Engineer: The target is an O-methyltransferase from Streptosporangiales, possibly just one domain of it.

Target sequence: MEVGSGCGVSGVYLMRGMPKDAVLTSVDIEPEHQRLAKQAYREAGLSGFRTRMIIGPALEVLPRLTDGAYDMVFCDAAKREYPEYLVDALRLLRPGGVVAFDNALWHDRVADPDRRDPDTEAIREVHRMIREDDRLVPLLIPVGDGLLCAVRRD

Starting binder: MTKEEAKELLAFLSSIAEMPFSEIYKARKKFKKYRKRYPGFNFDGFTVGEVLEMLRIAKEILREIANQ

Predicted starting complex, target first:
Amino acid sequence: MEVGSGCGVSGVYLMRGMPKDAVLTSVDIEPEHQRLAKQAYREAGLSGFRTRMIIGPALEVLPRLTDGAYDMVFCDAAKREYPEYLVDALRLLRPGGVVAFDNALWHDRVADPDRRDPDTEAIREVHRMIREDDRLVPLLIPVGDGLLCAVRRD
Amino acid sequence: MTKEEAKELLAFLSSIAEMPFSEIYKARKKFKKYRKRYPGFNFDGFTVGEVLEMLRIAKEILREIANQ
Repeated sequence: MEVGSGCGVSGVYLMRGMPKDAVLTSVDIEPEHQRLAKQAYREAGLSGFRTRMIIGPALEVLPRLTDGAYDMVFCDAAKREYPEYLVDALRLLRPGGVVAFDNALWHDRVADPDRRDPDTEAIREVHRMIREDDRLVPLLIPVGDGLLCAVRRD
Repeated sequence: MTKEEAKELLAFLSSIAEMPFSEIYKARKKFKKYRKRYPGFNFDGFTVGEVLEMLRIAKEILREIANQ
């Protein structure tokens, strides 16, 4: 699953890492992002993959999705919503499933004590939530703007 | 990537995740040193797809550890 389709760049990379019989579920509030994403999939030769496009606010869509039905949740939408995405992702993931948060260092703003804007604080909070949850194995890849992952035990 | 290499990488990335934010520079420096041990693994262009492949391998390893 992907939260925040953008122009399809992350969706292309996700599908290249998927088995051919897997399904990409993409949630985005903006229909134009999903239209551009599907075009990018076609241009990348990925039209054979099954995709499910859901238009709507992530915080309204995610609660309606099936518990324990997902292997992977990739988050790249509203940064201030990241803590809430984590709560939903833990419900949606199978044991051994992975949630990943892009922009996890947020231009290194997480290290600047004078940065207290809602986006930076939310990214700090999702790091803390992952570190403090014994059900999760935290991983941080400090390349680019950082990728924070949590692997669900069980 | 081998199963043993994946275990080492996971332990390393987990140690990075536990570092204070004030040490981001140090975390990036440690990662640079780490990548030299695995010259065939390209971390400079690390994409979401490459991360997901690594995490797919990690998922199997973590399930094995959790069963102990």

Analyst: All structures and binding effects here are computed, not measured.

Engineer: Round one changes binder Ile24 to Ser and Thr47 to Ser. Ile24 rests against target Leu105 and Ala111, and Thr47 against target Tyr13. How does binding change?

Analyst: It is predicted to erode, and no reliable pose emerges. Both substitutions remove nonpolar surface, a plausible cause.

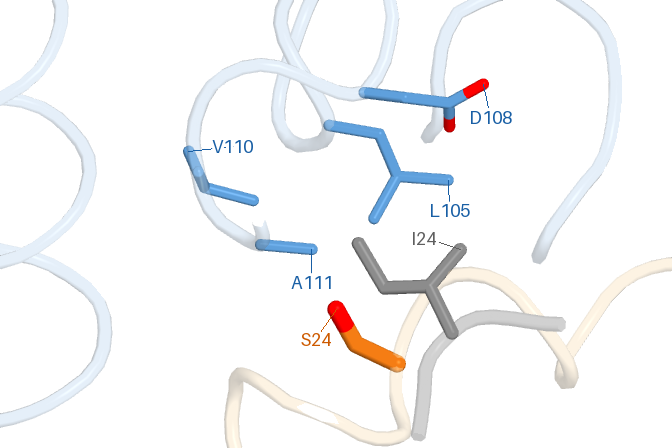
Ile24 to Ser near target Leu105, Asp108 and Ala111, with the old side chain gray, the new orange and target residues blue. Each close-up shows one of several predicted models, with close polar atoms joined by dashes; the text counts only contacts that most of the models share.

Engineer: Should I prioritize binder Glu18 to Asn, Lys59 to Tyr and Arg63 to Lys? Glu18 grazes target Arg131 and Pro138. On helix 3, Lys59 pairs with target Asp71 and touches Gly96, while Arg63 has no steady partner.

Analyst: Yes, predicted binding rises sharply, making this the incumbent. Tyr59 lies against target Gly96, Val137 and Val151 and hydrogen-bonds to the Asp154 backbone. Lys63 forms a salt bridge with Asp154, while Asn18 stays marginal. A ring covering nonpolar surface and a new charge pair probably help, though their shares are unknown.

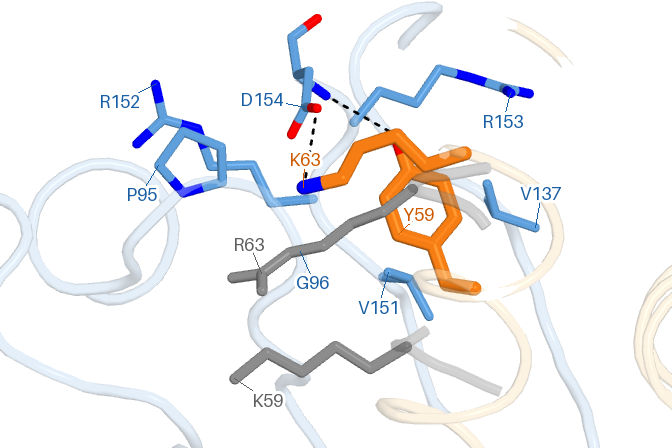
Lys59 to Tyr and Arg63 to Lys near target Gly96, Val137, Val151 and Asp154.

Engineer: Is binder Leu13 to Glu with Tyr59 to His an improvement? Tyr59 has those new contacts; Leu13, on helix 1, meets target Leu139 and Ile141 and shares a backbone hydrogen bond with Leu140.

Analyst: No, a large predicted step backward, without a dependable pose. Glutamate would put charge against a hydrophobic strand, and histidine lacks tyrosine's reach; either could be responsible.

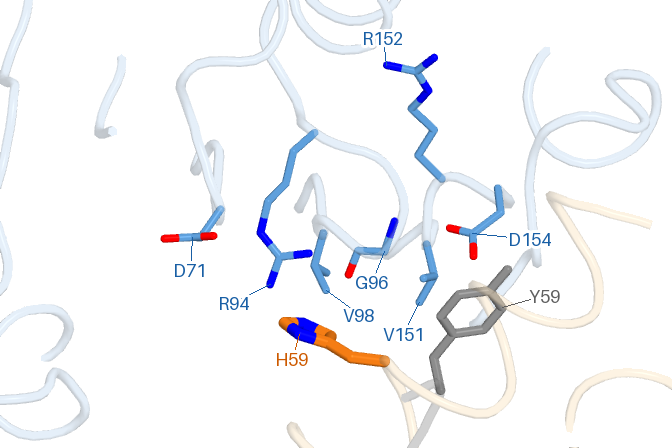
Tyr59 to His, overlaid on the earlier pose, near target Gly96, Val151 and Asp154.

Engineer: Can I order binder Phe31 to Tyr with Asp44 to Glu without losing binding? Phe31, on helix 2, touches target Ile141, Pro142 and Val143; loop residue Asp44 touches nothing consistently.

Analyst: Yes, binding is predicted to improve, and this becomes the incumbent. Tyr31 keeps target Pro142 and Val143, and Glu44 now reaches Val143. Glutamate's extra methylene may help, though neither substitution appears alone.

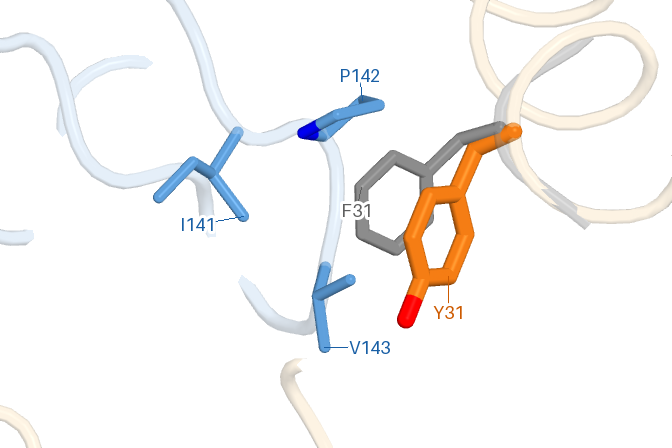
Phe31 to Tyr beside target Ile141, Pro142 and Val143.

Engineer: What do binder Glu53 to Arg and Tyr59 to Leu do? Glu53 touches target Met72, and Tyr59 now also contacts target Arg153.

Analyst: Predicted binding drops steeply. Arg53 moves to target Gly17, and Leu59 keeps only Val151. Leucine probably cannot replace either the broad ring or its hydrogen bond.

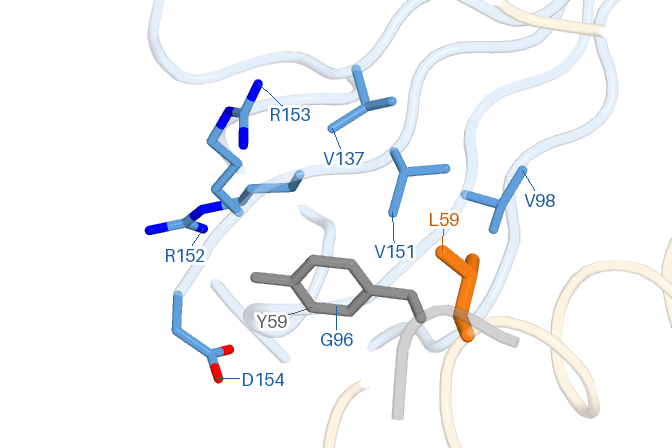
Tyr59 to Leu near target Val137, Val151 and Asp154.

Engineer: Should I favor binder Met19 to Ala, Ser22 to Pro and Thr47 to Ser? All sit in loops. Only Thr47 engages steadily, touching target Tyr13 and Arg16 and hydrogen-bonding to Tyr13's backbone.

Analyst: No, predicted binding falls. Ala19's backbone bonds to target Arg131, and Pro22 brushes Ala111. Ser47 keeps Tyr13 but loses Arg16, so the missing methyl may contribute.

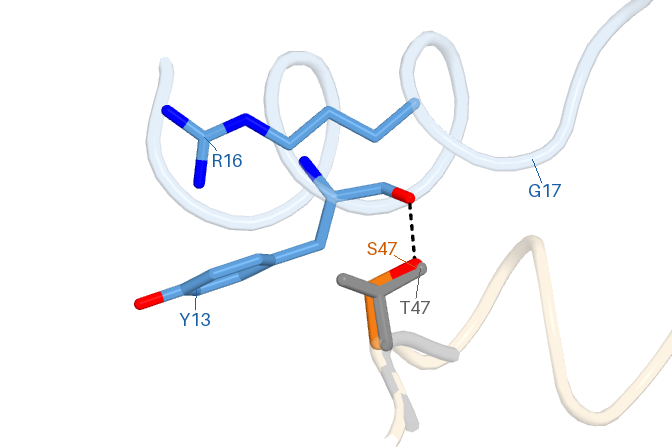
Thr47 to Ser near target Tyr13, Arg16 and Gly17.

Engineer: Do binder Thr2 to Ser, Ala17 to Pro and Asn18 to Lys beat the incumbent? Thr2 has no regular contact, Ala17 nestles against target Pro138, Leu139 and Leu140, and Asn18 skims target Arg131.

Analyst: No, they are predicted to be far worse. These positions keep their contacts, but binder Leu10 loses target Leu139, and binder Ser14 its hydrogen bond to target Pro138. Proline, lacking a backbone NH, may distort helix 1.

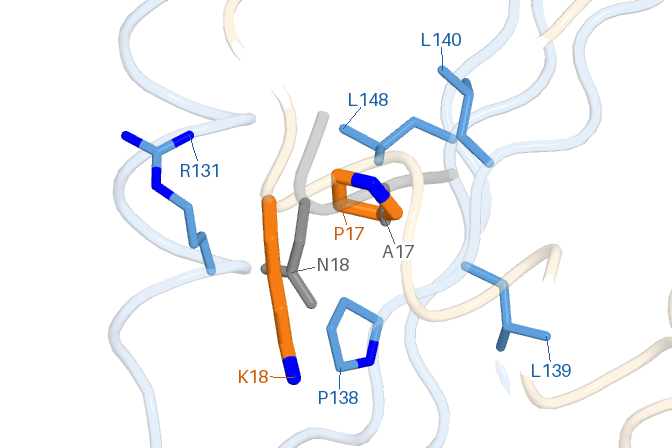
Ala17 to Pro and Asn18 to Lys near target Arg131, Pro138, Leu139 and Leu140.

Engineer: Is it safe to order binder Ser22 to Pro with Arg37 to Asp? Neither has a lasting target contact.

Analyst: No, expect weaker binding. Pro22 just reaches target Ala111, Asp37 remains unengaged, and binder Ile24 trades target Asp108 for Leu140. These contacts don't clearly explain the loss.

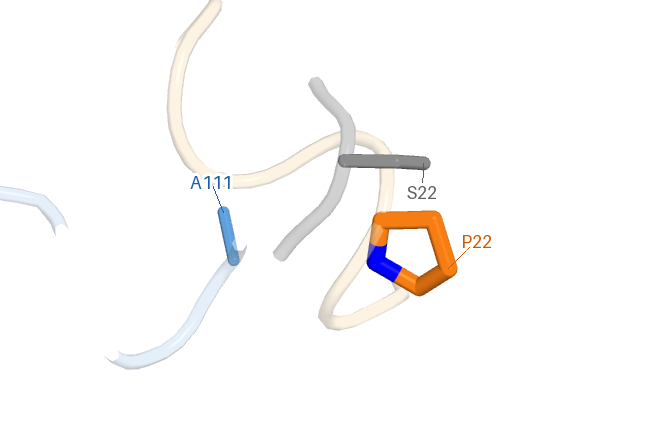
Ser22 to Pro beside target Ala111.

Engineer: What do binder Ile24 to Ser and Thr47 to Ser do on this incumbent? Ile24 contacts target Leu105, Asp108 and Ala111; Thr47 holds target Tyr13 and Arg16.

Analyst: They again erode predicted binding. Ser24 only grazes its partners, and Ser47 keeps the hydrogen bond but loses Arg16. Serine seems too small at one or both sites.

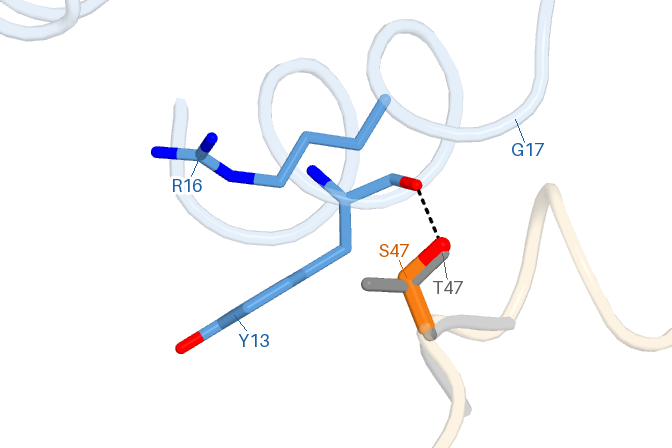
Thr47 to Ser beside target Tyr13 and Arg16.

Engineer: Should I prioritize binder Ala27 to Lys with Glu44 to Met? Ala27, on helix 2, brushes target Pro142; Glu44 touches target Val143.

Analyst: No, predicted binding falls heavily. Neither replacement holds a contact, the pose shifts, and binder Tyr31 loses target Pro142. Lysine may not fit where alanine did, or methionine may unsettle the loop.

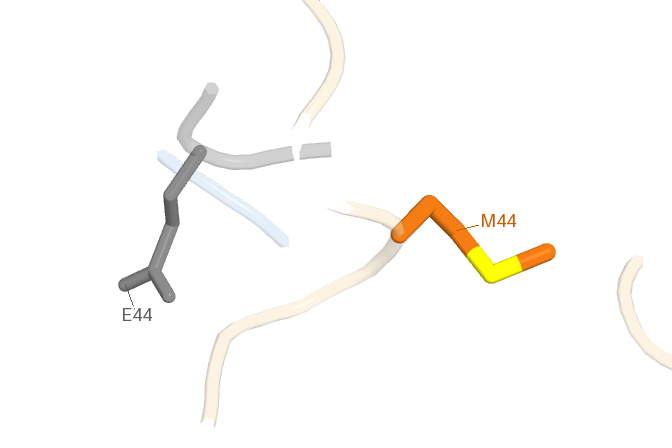
Glu44 to Met, with the old binder overlaid on the new pose and no target residue near enough to draw.

Engineer: Is binder Arg28 to Trp with Glu50 to Tyr an advance? Arg28 forms a salt bridge with target Asp108; Glu50 skims target Arg16 and Gly17.

Analyst: No, a major predicted setback, with no trustworthy pose. Tryptophan cannot pair with aspartate as arginine does, and either ring might crowd the interface.

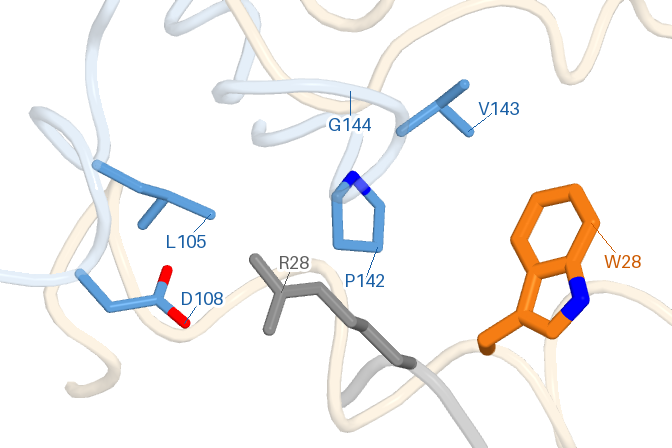
Arg28 to Trp, overlaid on the earlier pose, near target Leu105, Asp108 and Pro142.

Engineer: Can I safely order binder Leu13 to Phe, Glu53 to Arg and Tyr59 to Phe? Leu13 lies on target Leu139 and Ile141, Glu53 on Met72, and Tyr59 spans Gly96, Val137, Val151, Arg153 and Asp154.

Analyst: No, predicted binding drops substantially. Phe13 adds contacts with target Leu140 and Pro142, while Arg53 only grazes Gly17 and Met72. Phe59 loses Val137 and the Asp154 hydrogen bond, suggesting that the hydroxyl matters, though the other substitutions may contribute.

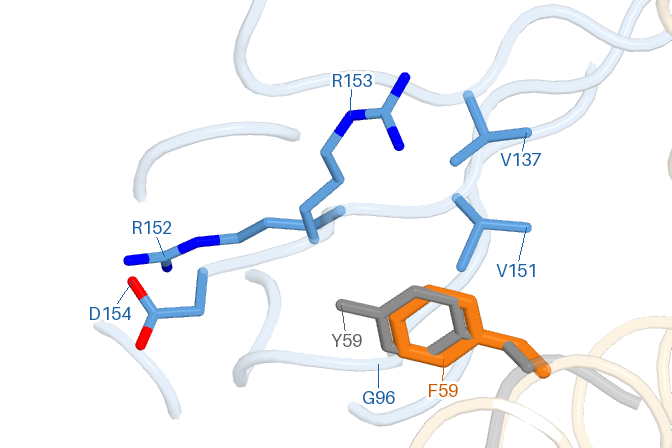
Tyr59 to Phe near target Val137, Val151 and Asp154.

Engineer: How do binder Ala17 to Ile and Phe43 to Leu affect binding? Ala17 sits on target Pro138 through Leu140, and loop residue Phe43 on target Ile141.

Analyst: Predicted binding suffers badly. Leu43 keeps Ile141, but Ile17 leaves Leu139 and Leu140, meeting target His127, Arg131 and Pro138. The branched side chain probably prevents a close approach to the strand.

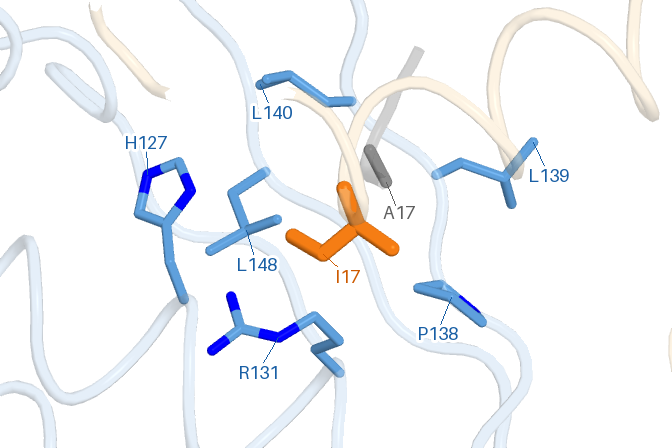
Ala17 to Ile near target His127, Arg131 and Pro138.

Engineer: Do binder Ser14 to Met and Tyr59 to Val deserve priority? Ser14 hydrogen-bonds to the backbone of target Pro138, and Tyr59 to that of Asp154 while covering the nearby valines.

Analyst: No, predicted binding falls sharply. Met14 touches target Val137, and Val59 retains only Gly96 and Val151. Neither side chain can donate the lost hydrogen bonds, which probably explains part of the drop.

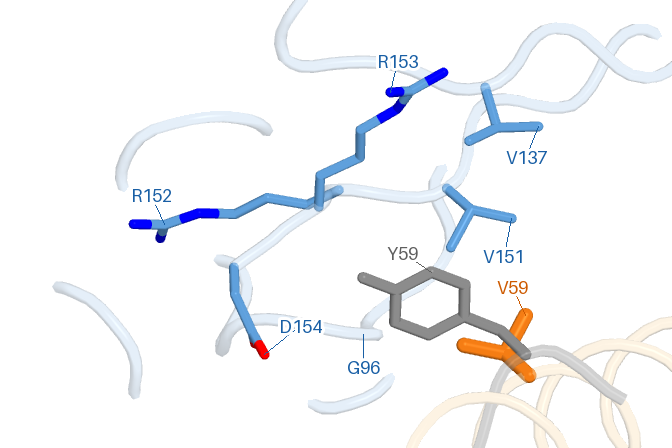
Tyr59 to Val near target Gly96, Val151 and Asp154.

Engineer: Do binder Ala17 to Leu, Tyr31 to Trp and Arg56 to Lys improve on the incumbent? Ala17 contacts target Pro138 through Leu140, Tyr31 Pro142 and Val143, and Arg56 Val98.

Analyst: No, the prediction is much worse and gives no credible pose. Crowding at binder position 17 would fit the earlier rounds, but the cause is unresolved.

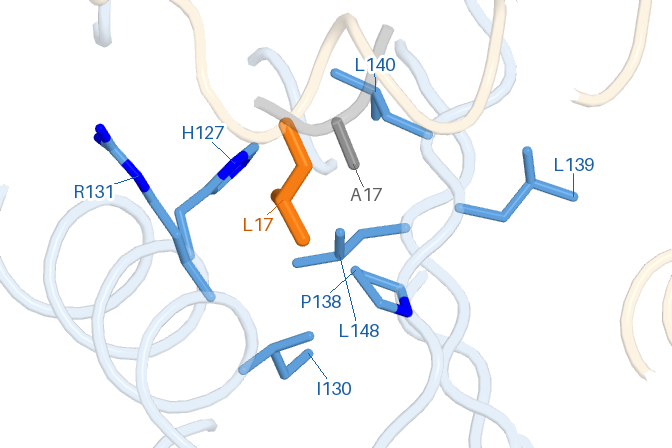
Ala17 to Leu near target Pro138, Leu139 and Leu140.

Engineer: Can I order binder Arg28 to Lys with Glu44 to Arg and keep binding? Arg28 pairs with target Asp108; Glu44 leans on target Val143.

Analyst: No, binding is expected to drop. Arg44 keeps Val143, but Lys28 abandons Asp108 for target Pro142 and the Gly144 backbone. Arginine's longer reach may be what sustains the salt bridge.

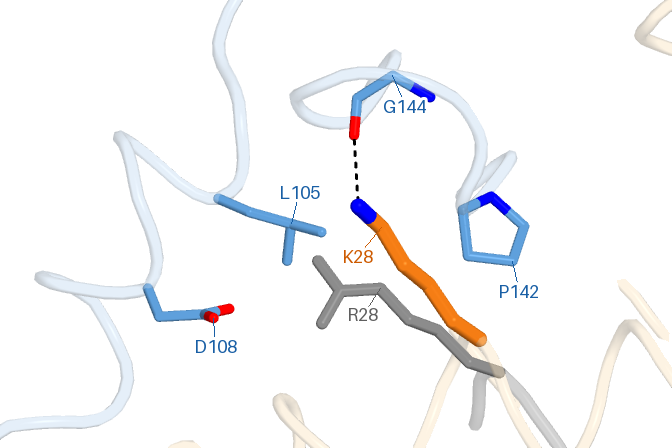
Arg28 to Lys near target Asp108, Pro142 and Gly144.

Engineer: What happens with binder Ala17 to Trp and Glu60 to Asp? Ala17 fits against target Pro138 through Leu140; Glu60 grazes target Gly96.

Analyst: Predicted binding weakens greatly. Asp60 loses contact, while Trp17 spreads onto target His127, Ile130, Arg131 and Leu148. Yet binder Leu13 and Ser14 lose their hydrogen bonds to the target backbone, so the ring probably wedges helix 1 away.

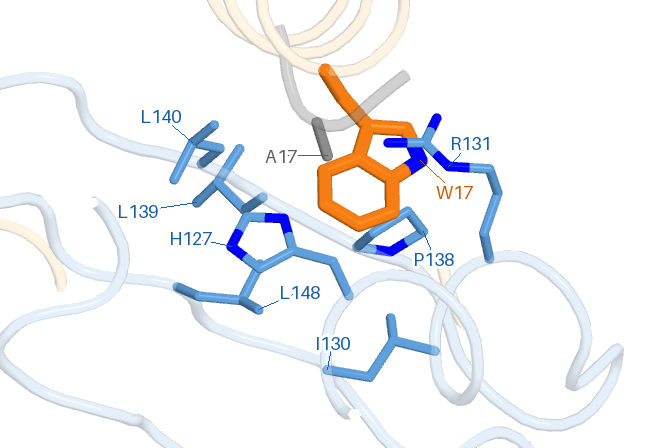
Ala17 to Trp among target His127, Ile130, Arg131 and Leu148.

Engineer: Should I prioritize binder Phe43 to Leu with Arg56 to Tyr? Phe43 touches target Ile141, and Arg56, on helix 3, target Val98.

Analyst: No, predicted binding falls a long way. Leu43 retains Ile141; Tyr56 meets target Asp71 and Met72 and hydrogen-bonds to Arg94. Binder Gly49 and Tyr59 lose their hydrogen bonds to target Tyr13 and Asp154, and binder Lys63 nears the like-charged Arg94. Helix 3 may sit less well.

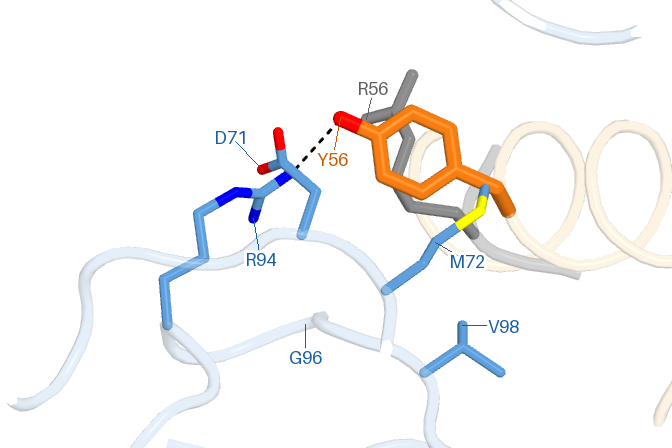
Arg56 to Tyr near target Asp71, Met72 and Arg94.

Engineer: Are binder Phe43 to Trp, Leu52 to Phe and Glu60 to Asp an improvement? Phe43 contacts target Ile141, Leu52 Met72 and Ala100, and Glu60 just reaches Gly96.

Analyst: No, a large predicted step backward. Trp43 and Asp60 hold no contact, Phe52 turns to target Tyr13, Leu14 and Phe74, and binder Gly49 loses its backbone bond to target Tyr13. The larger side chains may displace the start of helix 3.

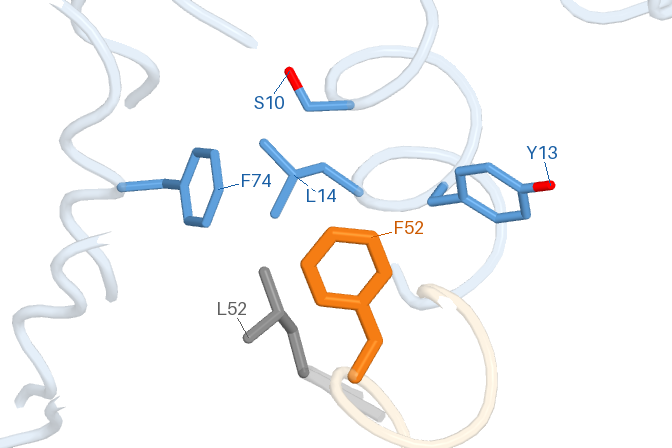
Leu52 to Phe, with the old binder overlaid on the new pose, near target Tyr13, Leu14 and Phe74.

Engineer: Which design is best overall?

Analyst: The round-four incumbent, carrying Glu18 to Asn, Phe31 to Tyr, Asp44 to Glu, Lys59 to Tyr and Arg63 to Lys. It is predicted to bind far better than the start, with a confidently modelled interface.

Final binder: MTKEEAKELLAFLSSIANMPFSEIYKARKKYKKYRKRYPGFNFEGFTVGEVLEMLRIAYEILKEIANQ

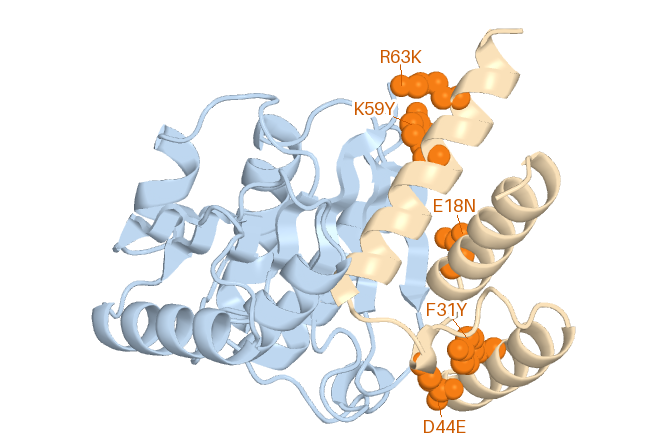
The final complex, with the target pale blue, the binder pale orange and side chains that differ from the start as orange spheres.

Engineer: What does this target want from a binder?

Analyst: The predictions favor a snug fit along target Pro138 through Val143: binder Leu10, Leu13 and Ile16 supply nonpolar packing, Ser14 a hydrogen bond, and Ala17 a side chain small enough to let the helix close in. Binder Tyr31, Phe43 and Glu44 continue the cover. Nearby, binder Phe21 and Ile24 pack around target Ala111, and Arg28 pairs with target Asp108.

Binder Thr47 and Gly49 hydrogen-bond to target Tyr13, while aliphatic Val48, Leu52 and Leu55 cover the target's hydrophobic strands. At binder position 59, the predictions favor tyrosine's ring and hydroxyl together, with Lys63 alongside to meet target Asp154.

They disfavor bulk or proline at binder position 17, charge at 13, serine at 24 and 47, and replacing Arg28 or Tyr59. Extra contacts appear not to pay when they cost hydrogen bonds to the target backbone. Every round combines substitutions, so these single-position preferences remain inferences.